Researcher: The target is a sporulation protein from Bacillaceae, with this sequence: MNQPLLYVREILAGHTESKFGKEIYSKLTNSGHDTEEYFVRSLSGEEMYYLNSILAEAIDYANQEKDDERSRQLNAVYELLTI

The starting antibody Fv, numbered sequentially along each chain, is: VH: EVQLVESGGGLVQPGGSLRLSCAASGFTSKYGRMHWVRQAPGKGLEWVASIDLYFGRTSYADSVKGRFTISADTSKNTAYLQMNSLRAEDTAVYYCARSEFLGLAYWGQGTLVTVSS VL: DIQMTQSPSSLSASVGDRVTITCRASQSIDYNLAWYQQKPGKAPKLLIYSADSLKSGVPSRFSGSRSGTDFTLTISSLQPEDFATYYCQQYFQRPLTFGQGTKVEIK

Backbone model:
Amino acid sequence: MNQPLLYVREILAGHTESKFGKEIYSKLTNSGHDTEEYFVRSLSGEEMYYLNSILAEAIDYANQEKDDERSRQLNAVYELLTI
Amino acid sequence: EVQLVESGGGLVQPGGSLRLSCAASGFTSKYGRMHWVRQAPGKGLEWVASIDLYFGRTSYADSVKGRFTISADTSKNTAYLQMNSLRAEDTAVYYCARSEFLGLAYWGQGTLVTVSS
Amino acid sequence: DIQMTQSPSSLSASVGDRVTITCRASQSIDYNLAWYQQKPGKAPKLLIYSADSLKSGVPSRFSGSRSGTDFTLTISSLQPEDFATYYCQQYFQRPLTFGQGTKVEIK
Repeated sequence: MNQPLLYVREILAGHTESKFGKEIYSKLTNSGHDTEEYFVRSLSGEEMYYLNSILAEAIDYANQEKDDERSRQLNAVYELLTI
Repeated sequence: EVQLVESGGGLVQPGGSLRLSCAASGFTSKYGRMHWVRQAPGKGLEWVASIDLYFGRTSYADSVKGRFTISADTSKNTAYLQMNSLRAEDTAVYYCARSEFLGLAYWGQGTLVTVSS
Repeated sequence: DIQMTQSPSSLSASVGDRVTITCRASQSIDYNLAWYQQKPGKAPKLLIYSADSLKSGVPSRFSGSRSGTDFTLTISSLQPEDFATYYCQQYFQRPLTFGQGTKVEIK
């Protein structure tokens, strides 16, 4: 699991009480994805919308805290979710 | 029902300016991107600009950088393309488009911009 | 910039024929490719995303595939309403780029 996906996993660990958060977390942890692209391709449309929303808010928070590394790593996945 | 409707096209002289609008309706998500894609008469599709609806981040094709500005007013569900320093090669039908997932699933009908003396 | 090269530029086929259109990326784009159909005077319509995923409501005679940097749109049995120009488009990176288009004419 590469570094961007480790940051996404950390965010998703706080969202496993929701249906989509649980499913996305399971897909991330159980399939041995090495790249952001393979992970995103495994998601349904609803899962993409859900992950997009939680990553946008997580990036907002990272920017407010001036955590540039976290923002950069989360953006690497966020940018893949919609074109 | 989801709709995109472009407006603001017309005839303009080289060096002139024009502002296009893209009114969106029926969308329930505040996330995603709006795009402008143009098509010169008898030619293929060319991506022009994008805006991220949540962060407001913009990107542009090299052919329009410095001359065109994409913007959005989310309170009005409307995106805009301000076109300055227009050239004959900017003549095209301009479409706005919005992604659903990993494709441009929603397109407007297009608005024609003609740049001619 | 990633160039997308379509072939053929045009083709003529009969109703019922199997039609294949190819698109080649100038570099790896993995599965980040969409196919669009455009009829004269109309906006493009999304057919396929992620190289091989059929958009909801698109007839099952349309399919997509990938082999490395070569992508294929197939129409298994051409119908009169399939007269159109087809475009591939990569979304691996910006600028987003389209192939030059393939015009399909019905004999």

Modeller: All the structures and binding outcomes here are computed from models of the complex, and none is measured.

Researcher: The first design changes VL Asn32 to Glu and VL Ser53 to Lys. What happens?

Modeller: The pair is predicted to stabilize the complex, so this becomes the parent sequence. VL Asn32 hydrogen-bonds to target Glu37, whereas the glutamate only grazes target Glu37 and Leu80. VL Ser53 has no lasting contact, but the longer lysine reaches the backbone of target Arg41. That new hydrogen bond may help, though neither change is tested alone.

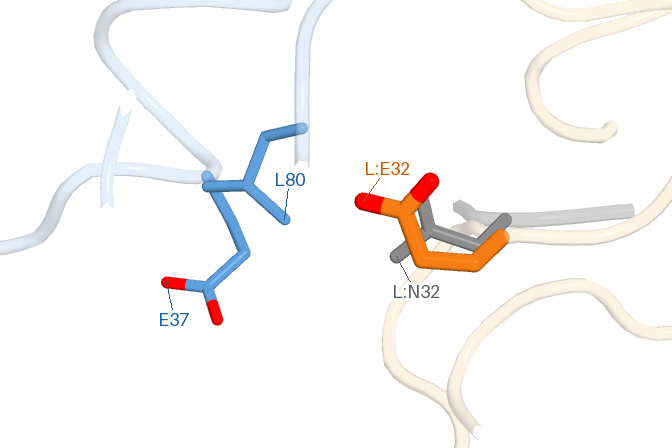
VL Asn32 to Glu, with the old side chain in gray, the new one in orange and target Glu37 and Leu80 in blue. Throughout, dashed lines are the polar contacts of just the one model drawn; some don't hold up in repeat predictions, and the text doesn't count them.

Researcher: On that parent, what about VL Tyr31 to Arg?

Modeller: It is a poorer predicted binder. Both side chains lie against target Arg41, but arginine brings a like charge, which probably makes it a less suitable neighbor. VL Lys53 also loses its backbone hydrogen bond there, although VL Arg94 gains a salt bridge to target Glu79.

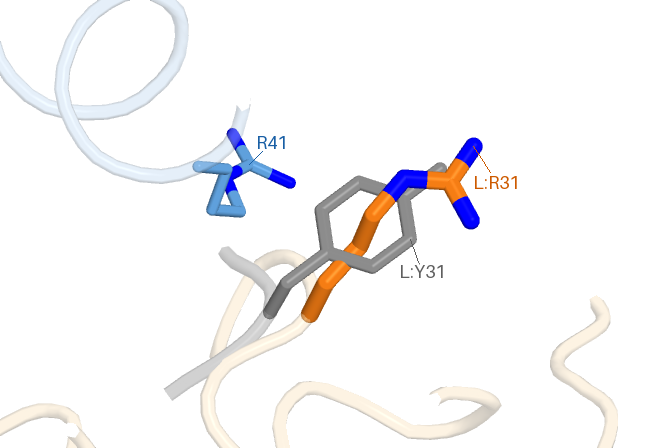
VL Tyr31 to Arg beside target Arg41.

Researcher: And VL Tyr31 to Lys?

Modeller: Lysine is predicted to destabilize the complex too, so tyrosine stays. The packing against target Arg41 disappears at this position. VL Glu32 gains a salt bridge to that arginine, but hydrogen bonds from VL Lys53 and VH Phe101 to the target backbone are lost. Both results suggest that a neutral ring suits this spot better than a flexible positive side chain.

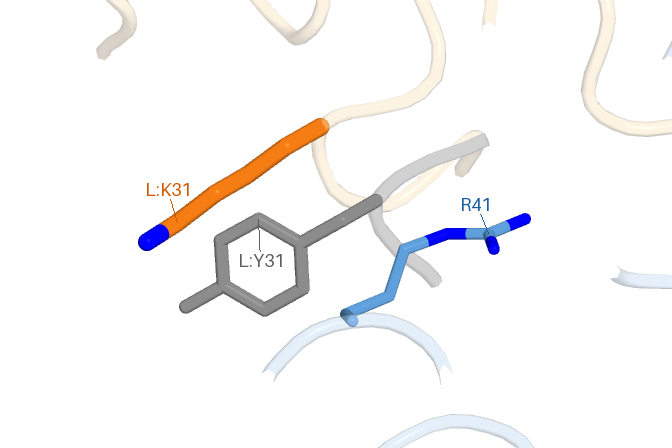
VL Tyr31 to Lys, shown with target Arg41.

Researcher: How does VL Ser50 to Tyr fare?

Modeller: It gives a poorer predicted binder and is dropped. The backbone hydrogen bond to target Arg41 survives, and the ring adds packing against that residue. Elsewhere, VH Leu102 gains contact with target Thr82 while VH Phe101 leaves target Met48. These contacts do not clearly explain the decline.

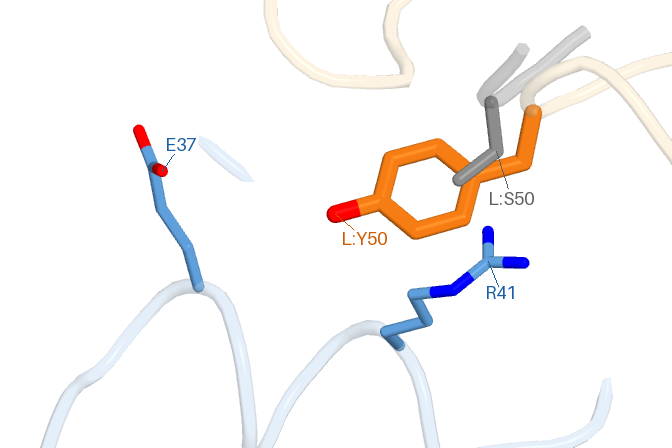
VL Ser50 to Tyr with target Glu37 and Arg41.

Researcher: What comes of VH Phe101 to Asp together with VL Tyr31 to Asp?

Modeller: They are predicted to destabilize the complex severely. In the parent sequence, VH Phe101 rests on target Gly45, Met48 and Tyr49 and shares a backbone hydrogen bond with target Ile83, while VL Tyr31 covers target Arg41. The variant cannot be placed reliably, so its contacts are unknown. Trading rings for short acids plausibly removes useful packing, but the blame cannot be divided.

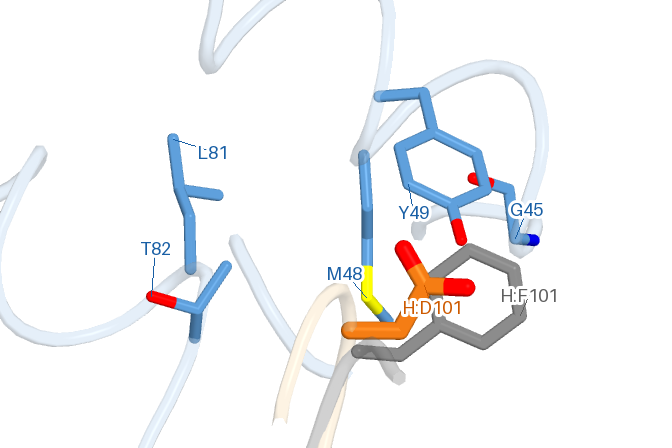
VH Phe101 to Asp, overlaid on the parent's pose, with target Gly45, Met48 and Tyr49.

Researcher: What about VH Arg33 to Thr with VH Phe55 to Gln?

Modeller: That design is a far poorer predicted binder, and the parent sequence stands. VH Arg33 forms a salt bridge with target Glu79, bonds to the backbone of target Thr82 and touches target Ile83. VH Phe55 sits on a hydrophobic patch of target Ala56, Ile59 and Tyr78. No dependable binding arrangement emerges for the variant, perhaps because neutral polar side chains replace neither the charge nor the ring.

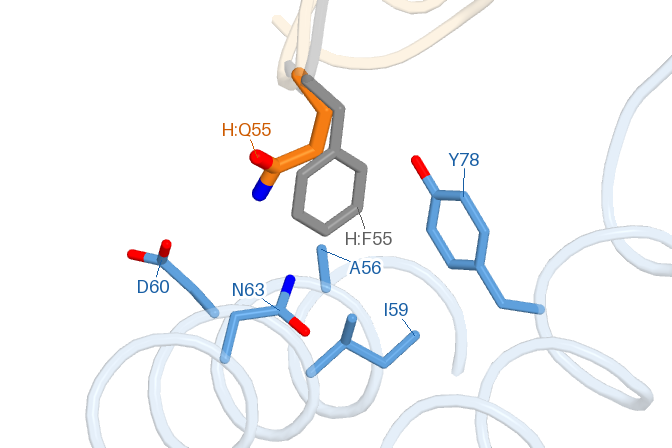
VH Phe55 to Gln, superposed on the parent's pose, near target Ala56, Ile59 and Tyr78.

Researcher: What does VH Tyr54 to Phe do?

Modeller: It is predicted to stabilize the complex and joins the parent sequence. Removing the hydroxyl gives up a hydrogen bond to target Asp60, but the ring still lies against target Ala56 and Asp60 and now meets Glu57 as well. VH Lys30 also gains a salt bridge to target Glu57. The added packing and charge pairing seem to outweigh the lost bond.

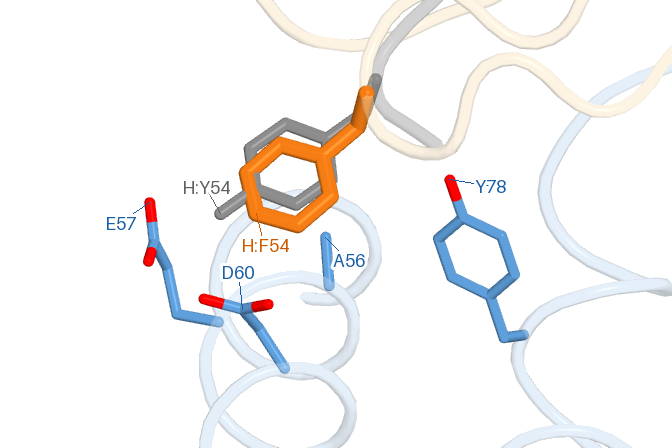
VH Tyr54 to Phe with target Ala56, Glu57 and Asp60.

Researcher: And its neighbor, VH Phe55 to Glu?

Modeller: The result is a much poorer predicted binder, so phenylalanine stays. Its contacts with target Ala56, Ile59, Asp60 and Tyr78 vanish, and the antibody shifts, leaving the glutamate near the like charge of target Glu79. The VH Lys30 salt bridge breaks too. Burying a charge is costly, so this largely nonpolar patch probably needs a hydrophobic partner.

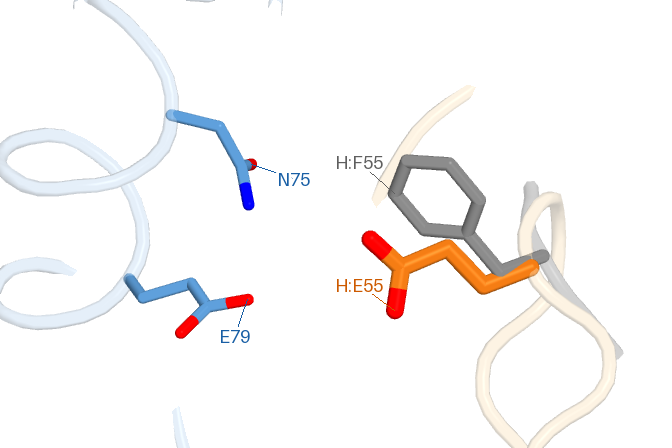
VH Phe55 to Glu, with the old binder overlaid on the new pose, near target Asn75 and Glu79.

Researcher: How about VH Leu102 to Ile?

Modeller: The change is predicted to destabilize the complex and is not kept. Leucine touches target Met48, Leu81, Thr82 and Ile83, while isoleucine retains only Met48. Hydrogen bonds from VH Ser99 and the VH Phe101 backbone to target Thr82 also go. The side chains are equal in size, so branching nearer the backbone likely spoils the fit against the target's C-terminal end.

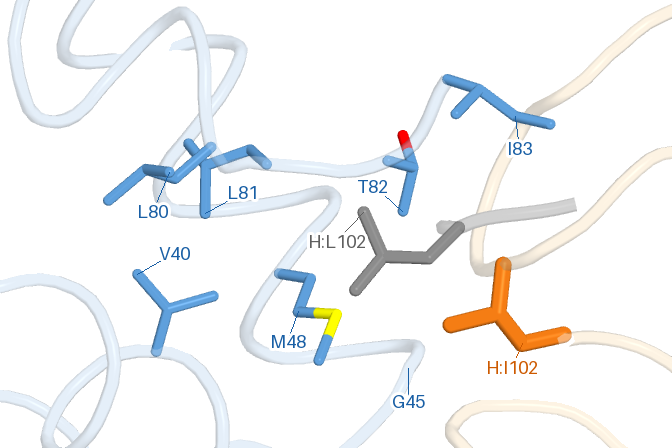
VH Leu102 to Ile among target Met48, Leu81, Thr82 and Ile83.

Researcher: What if VH Arg33 to Asp is combined with VH Gly103 to Tyr?

Modeller: A far poorer predicted binder results, and neither change is kept. The modelled placement is too uncertain to assign new contacts. Aspartate reverses the charge that pairs with target Glu79, and tyrosine adds bulk where glycine just brushes target Ile83. Repulsion, crowding or both could be responsible.

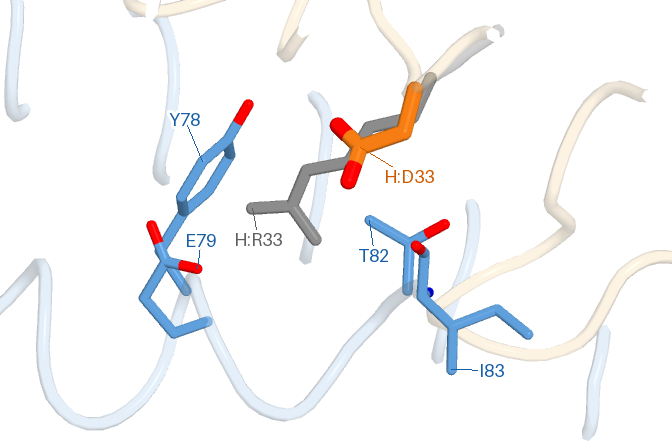
VH Arg33 to Asp, overlaid on the parent's pose, with target Glu79, Thr82 and Ile83.

Researcher: And VH Asp52 to Asn alongside VL Asp52 to Gly?

Modeller: Together they are predicted to destabilize the complex greatly, so both aspartates remain. VH Asp52 hydrogen-bonds and packs with target Tyr78, whereas asparagine only skims target Glu79. VL Asp52 forms a salt bridge with target Arg41, which glycine cannot replace. The antibody moves, carrying VH Phe54 to target Arg72 and Asn75. Either acid may help hold the parent's orientation.

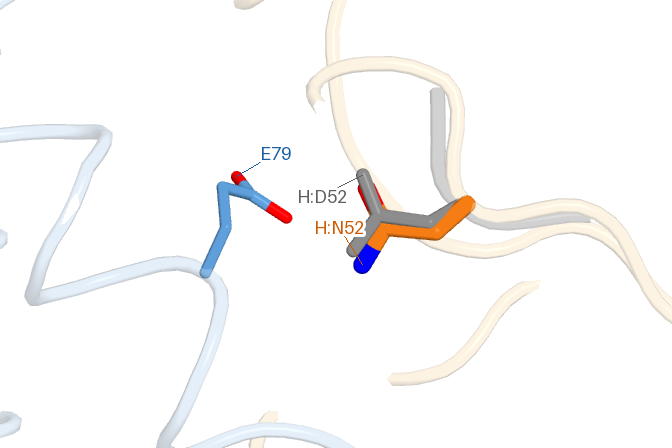
VH Asp52 to Asn near target Glu79, with the old binder superposed on the new pose.

Researcher: What follows from VL Ser50 to Arg plus VL Tyr91 to Leu?

Modeller: This is a poorer predicted binder and is set aside. VL position 50 exchanges its backbone hydrogen bond to target Arg41 for a bond to the target Val40 backbone and packing against target Met48. VL Leu91 touches target Ile83, as tyrosine does. However, VH Ser99, Phe101 and Leu102 lose contacts at target Leu81 and Thr82, so the cost may lie in disturbing that loop.

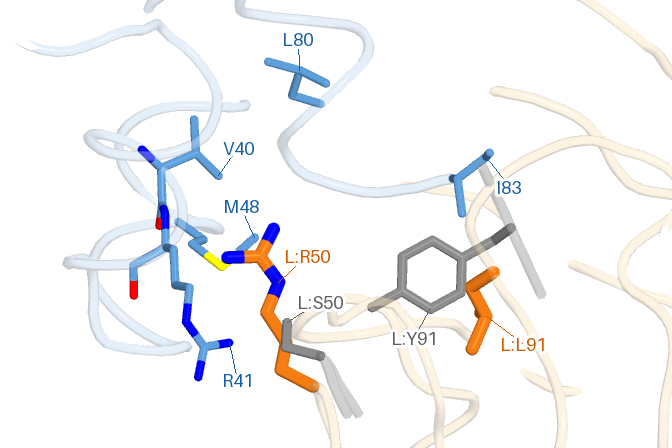
VL Ser50 to Arg and VL Tyr91 to Leu with target Val40, Arg41, Met48 and Ile83.

Researcher: How do VH Tyr31 to Gln and VL Tyr91 to Met do together?

Modeller: They are predicted to destabilize the complex sharply, and both tyrosines stay. VH Tyr31 lies on target Ser53 and Ala56 and bonds to Glu57. Glutamine instead hydrogen-bonds to target Asn52 and the Tyr49 backbone, while VL Met91 keeps contact with target Ile83. VH Lys30 and VH Arg33 both lose their salt bridges, which may outweigh the gains, including one from VL Arg94 to target Glu79.

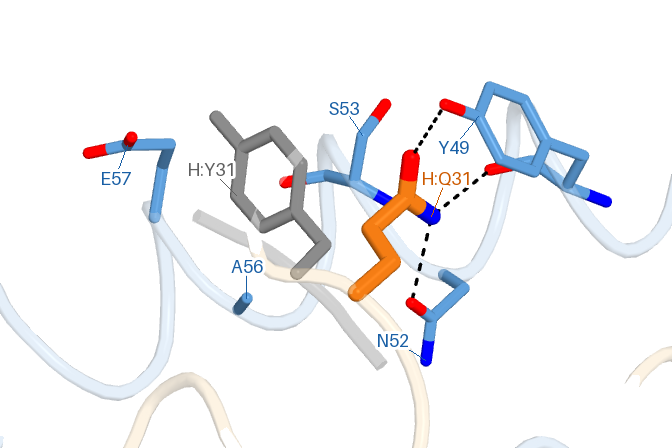
VH Tyr31 to Gln with target Tyr49, Asn52, Ser53, Ala56 and Glu57.

Researcher: What about VH Phe101 to Val with VH Leu104 to Trp?

Modeller: Predicted binding is about level, and the parent sequence is retained. Phenylalanine contacts target Gly45, Tyr49 and Thr82, while valine settles against target Met48, Tyr49, Asn52 and Leu81. Tryptophan replaces leucine's packing against target Ile83 with a hydrogen bond to its backbone, but VH Arg33 and VH His35 lose contacts with that residue. Gains and losses appear to cancel.

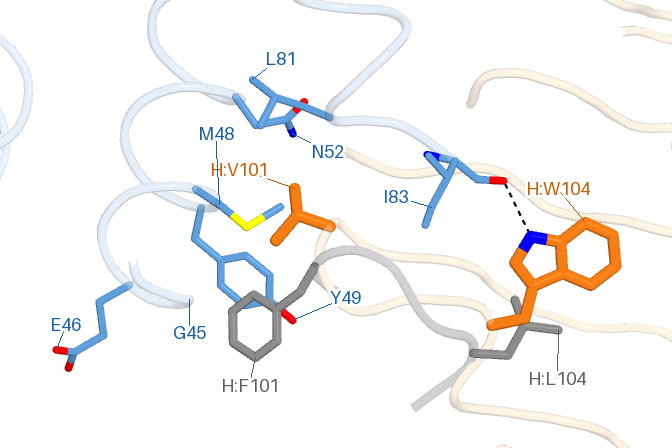
VH Phe101 to Val and VH Leu104 to Trp with target Gly45, Met48, Tyr49, Asn52, Leu81 and Ile83.

Researcher: What is the effect of VH Arg57 to Tyr?

Modeller: It makes a poorer predicted binder, so arginine stays. Arginine hydrogen-bonds to target Asn75 and forms a salt bridge with target Glu79, while tyrosine finds no stable partner. The VH Phe101 backbone also loses its bond to target Thr82, VH Asp52 stops packing against target Tyr78, and VL Glu32 approaches the like charge of target Glu37. Any of these could contribute.

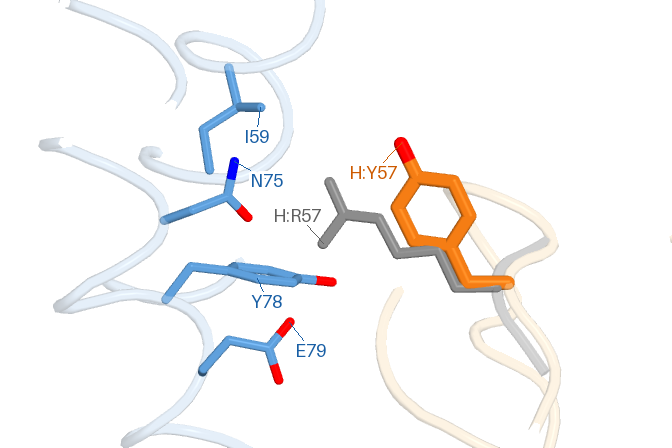
VH Arg57 to Tyr with target Asn75, Tyr78 and Glu79.

Researcher: And VH Ser29 to Phe?

Modeller: This design is a better predicted binder and becomes the parent sequence. Serine hydrogen-bonds to target Tyr49, whereas phenylalanine makes no persistent target contact, so the contacts do not explain the gain. An effect on the shape of its own loop is possible, but that is conjecture.

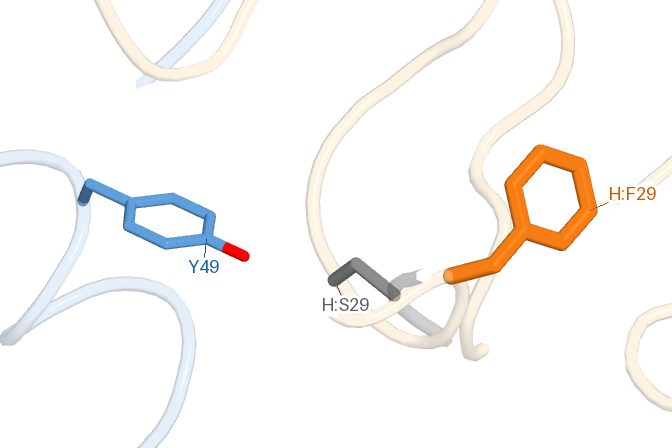
VH Ser29 to Phe, shown with target Tyr49.

Researcher: What happens with VH Arg57 to Ser?

Modeller: The predicted stability of the complex is essentially unchanged, and the parent sequence keeps arginine. Serine loses the links to target Asn75 and Glu79, just as tyrosine does. Those links therefore seem dispensable, at least in this parent, and tyrosine's penalty may come from its bulk or the accompanying rearrangements.

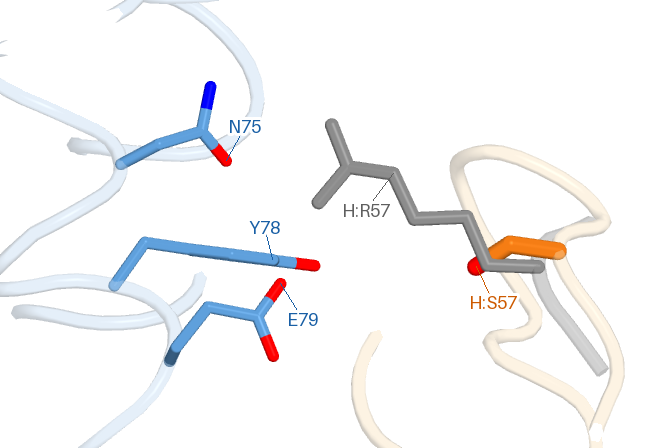
VH Arg57 to Ser with target Asn75, Tyr78 and Glu79.

Researcher: Which design is best overall?

Modeller: The one carrying VL Asn32 to Glu, VL Ser53 to Lys, VH Tyr54 to Phe and VH Ser29 to Phe. It is a far better predicted binder than the starting antibody, and its interface is modelled with confidence. Its sequence is: VH: EVQLVESGGGLVQPGGSLRLSCAASGFTFKYGRMHWVRQAPGKGLEWVASIDLFFGRTSYADSVKGRFTISADTSKNTAYLQMNSLRAEDTAVYYCARSEFLGLAYWGQGTLVTVSS VL: DIQMTQSPSSLSASVGDRVTITCRASQSIDYELAWYQQKPGKAPKLLIYSADKLKSGVPSRFSGSRSGTDFTLTISSLQPEDFATYYCQQYFQRPLTFGQGTKVEIK

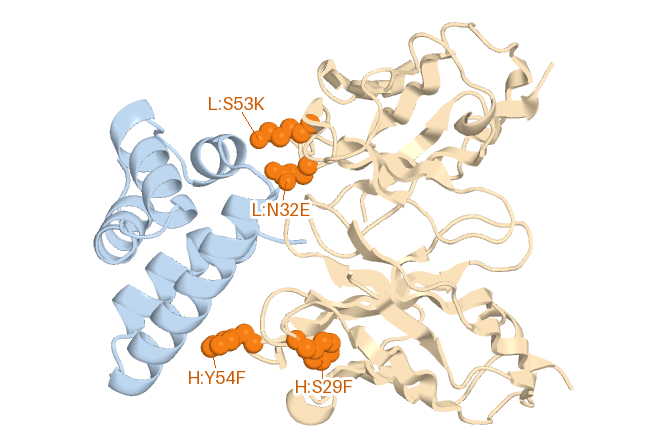
The whole final complex, with the target in pale blue, the binder in pale orange and the side chains that differ from the start as orange spheres.

Researcher: What does this target want from a binder?

Modeller: The predictions favor aromatic rings along the target helix from Tyr49 to Asp60, supplied by VH Tyr31, Phe54 and Phe55, with the last also covering target Tyr78. Polar partners flank them: VH Lys30 for target Glu57 and VH Asp52 for target Tyr78.

At the target's C-terminal end, they favor a positive VH Arg33 reaching target Glu79 and the nearby backbone, plus hydrophobic packing from VH positions 101, 102 and 104 and VL Tyr91. Leucine is preferred to isoleucine at VH 102, while VH 101 and 104 tolerate a joint hydrophobic replacement. Around target Arg41, they favor the ring of VL Tyr31, a small VL Ser50, an acidic VL Asp52 and VL Lys53 bonding to the backbone, accompanied by VL Glu32. Several of these preferences, including VH Arg33 and both aspartates, rest on paired changes and are less certain. Phenylalanine is also favored at VH 29, despite lacking a lasting target contact.

The predictions argue against an acid on the hydrophobic patch, a positive charge at VL 31, and tyrosine at VL 50 or VH 57. They favor preserving the fit of the whole interface over keeping or adding any one hydrogen bond.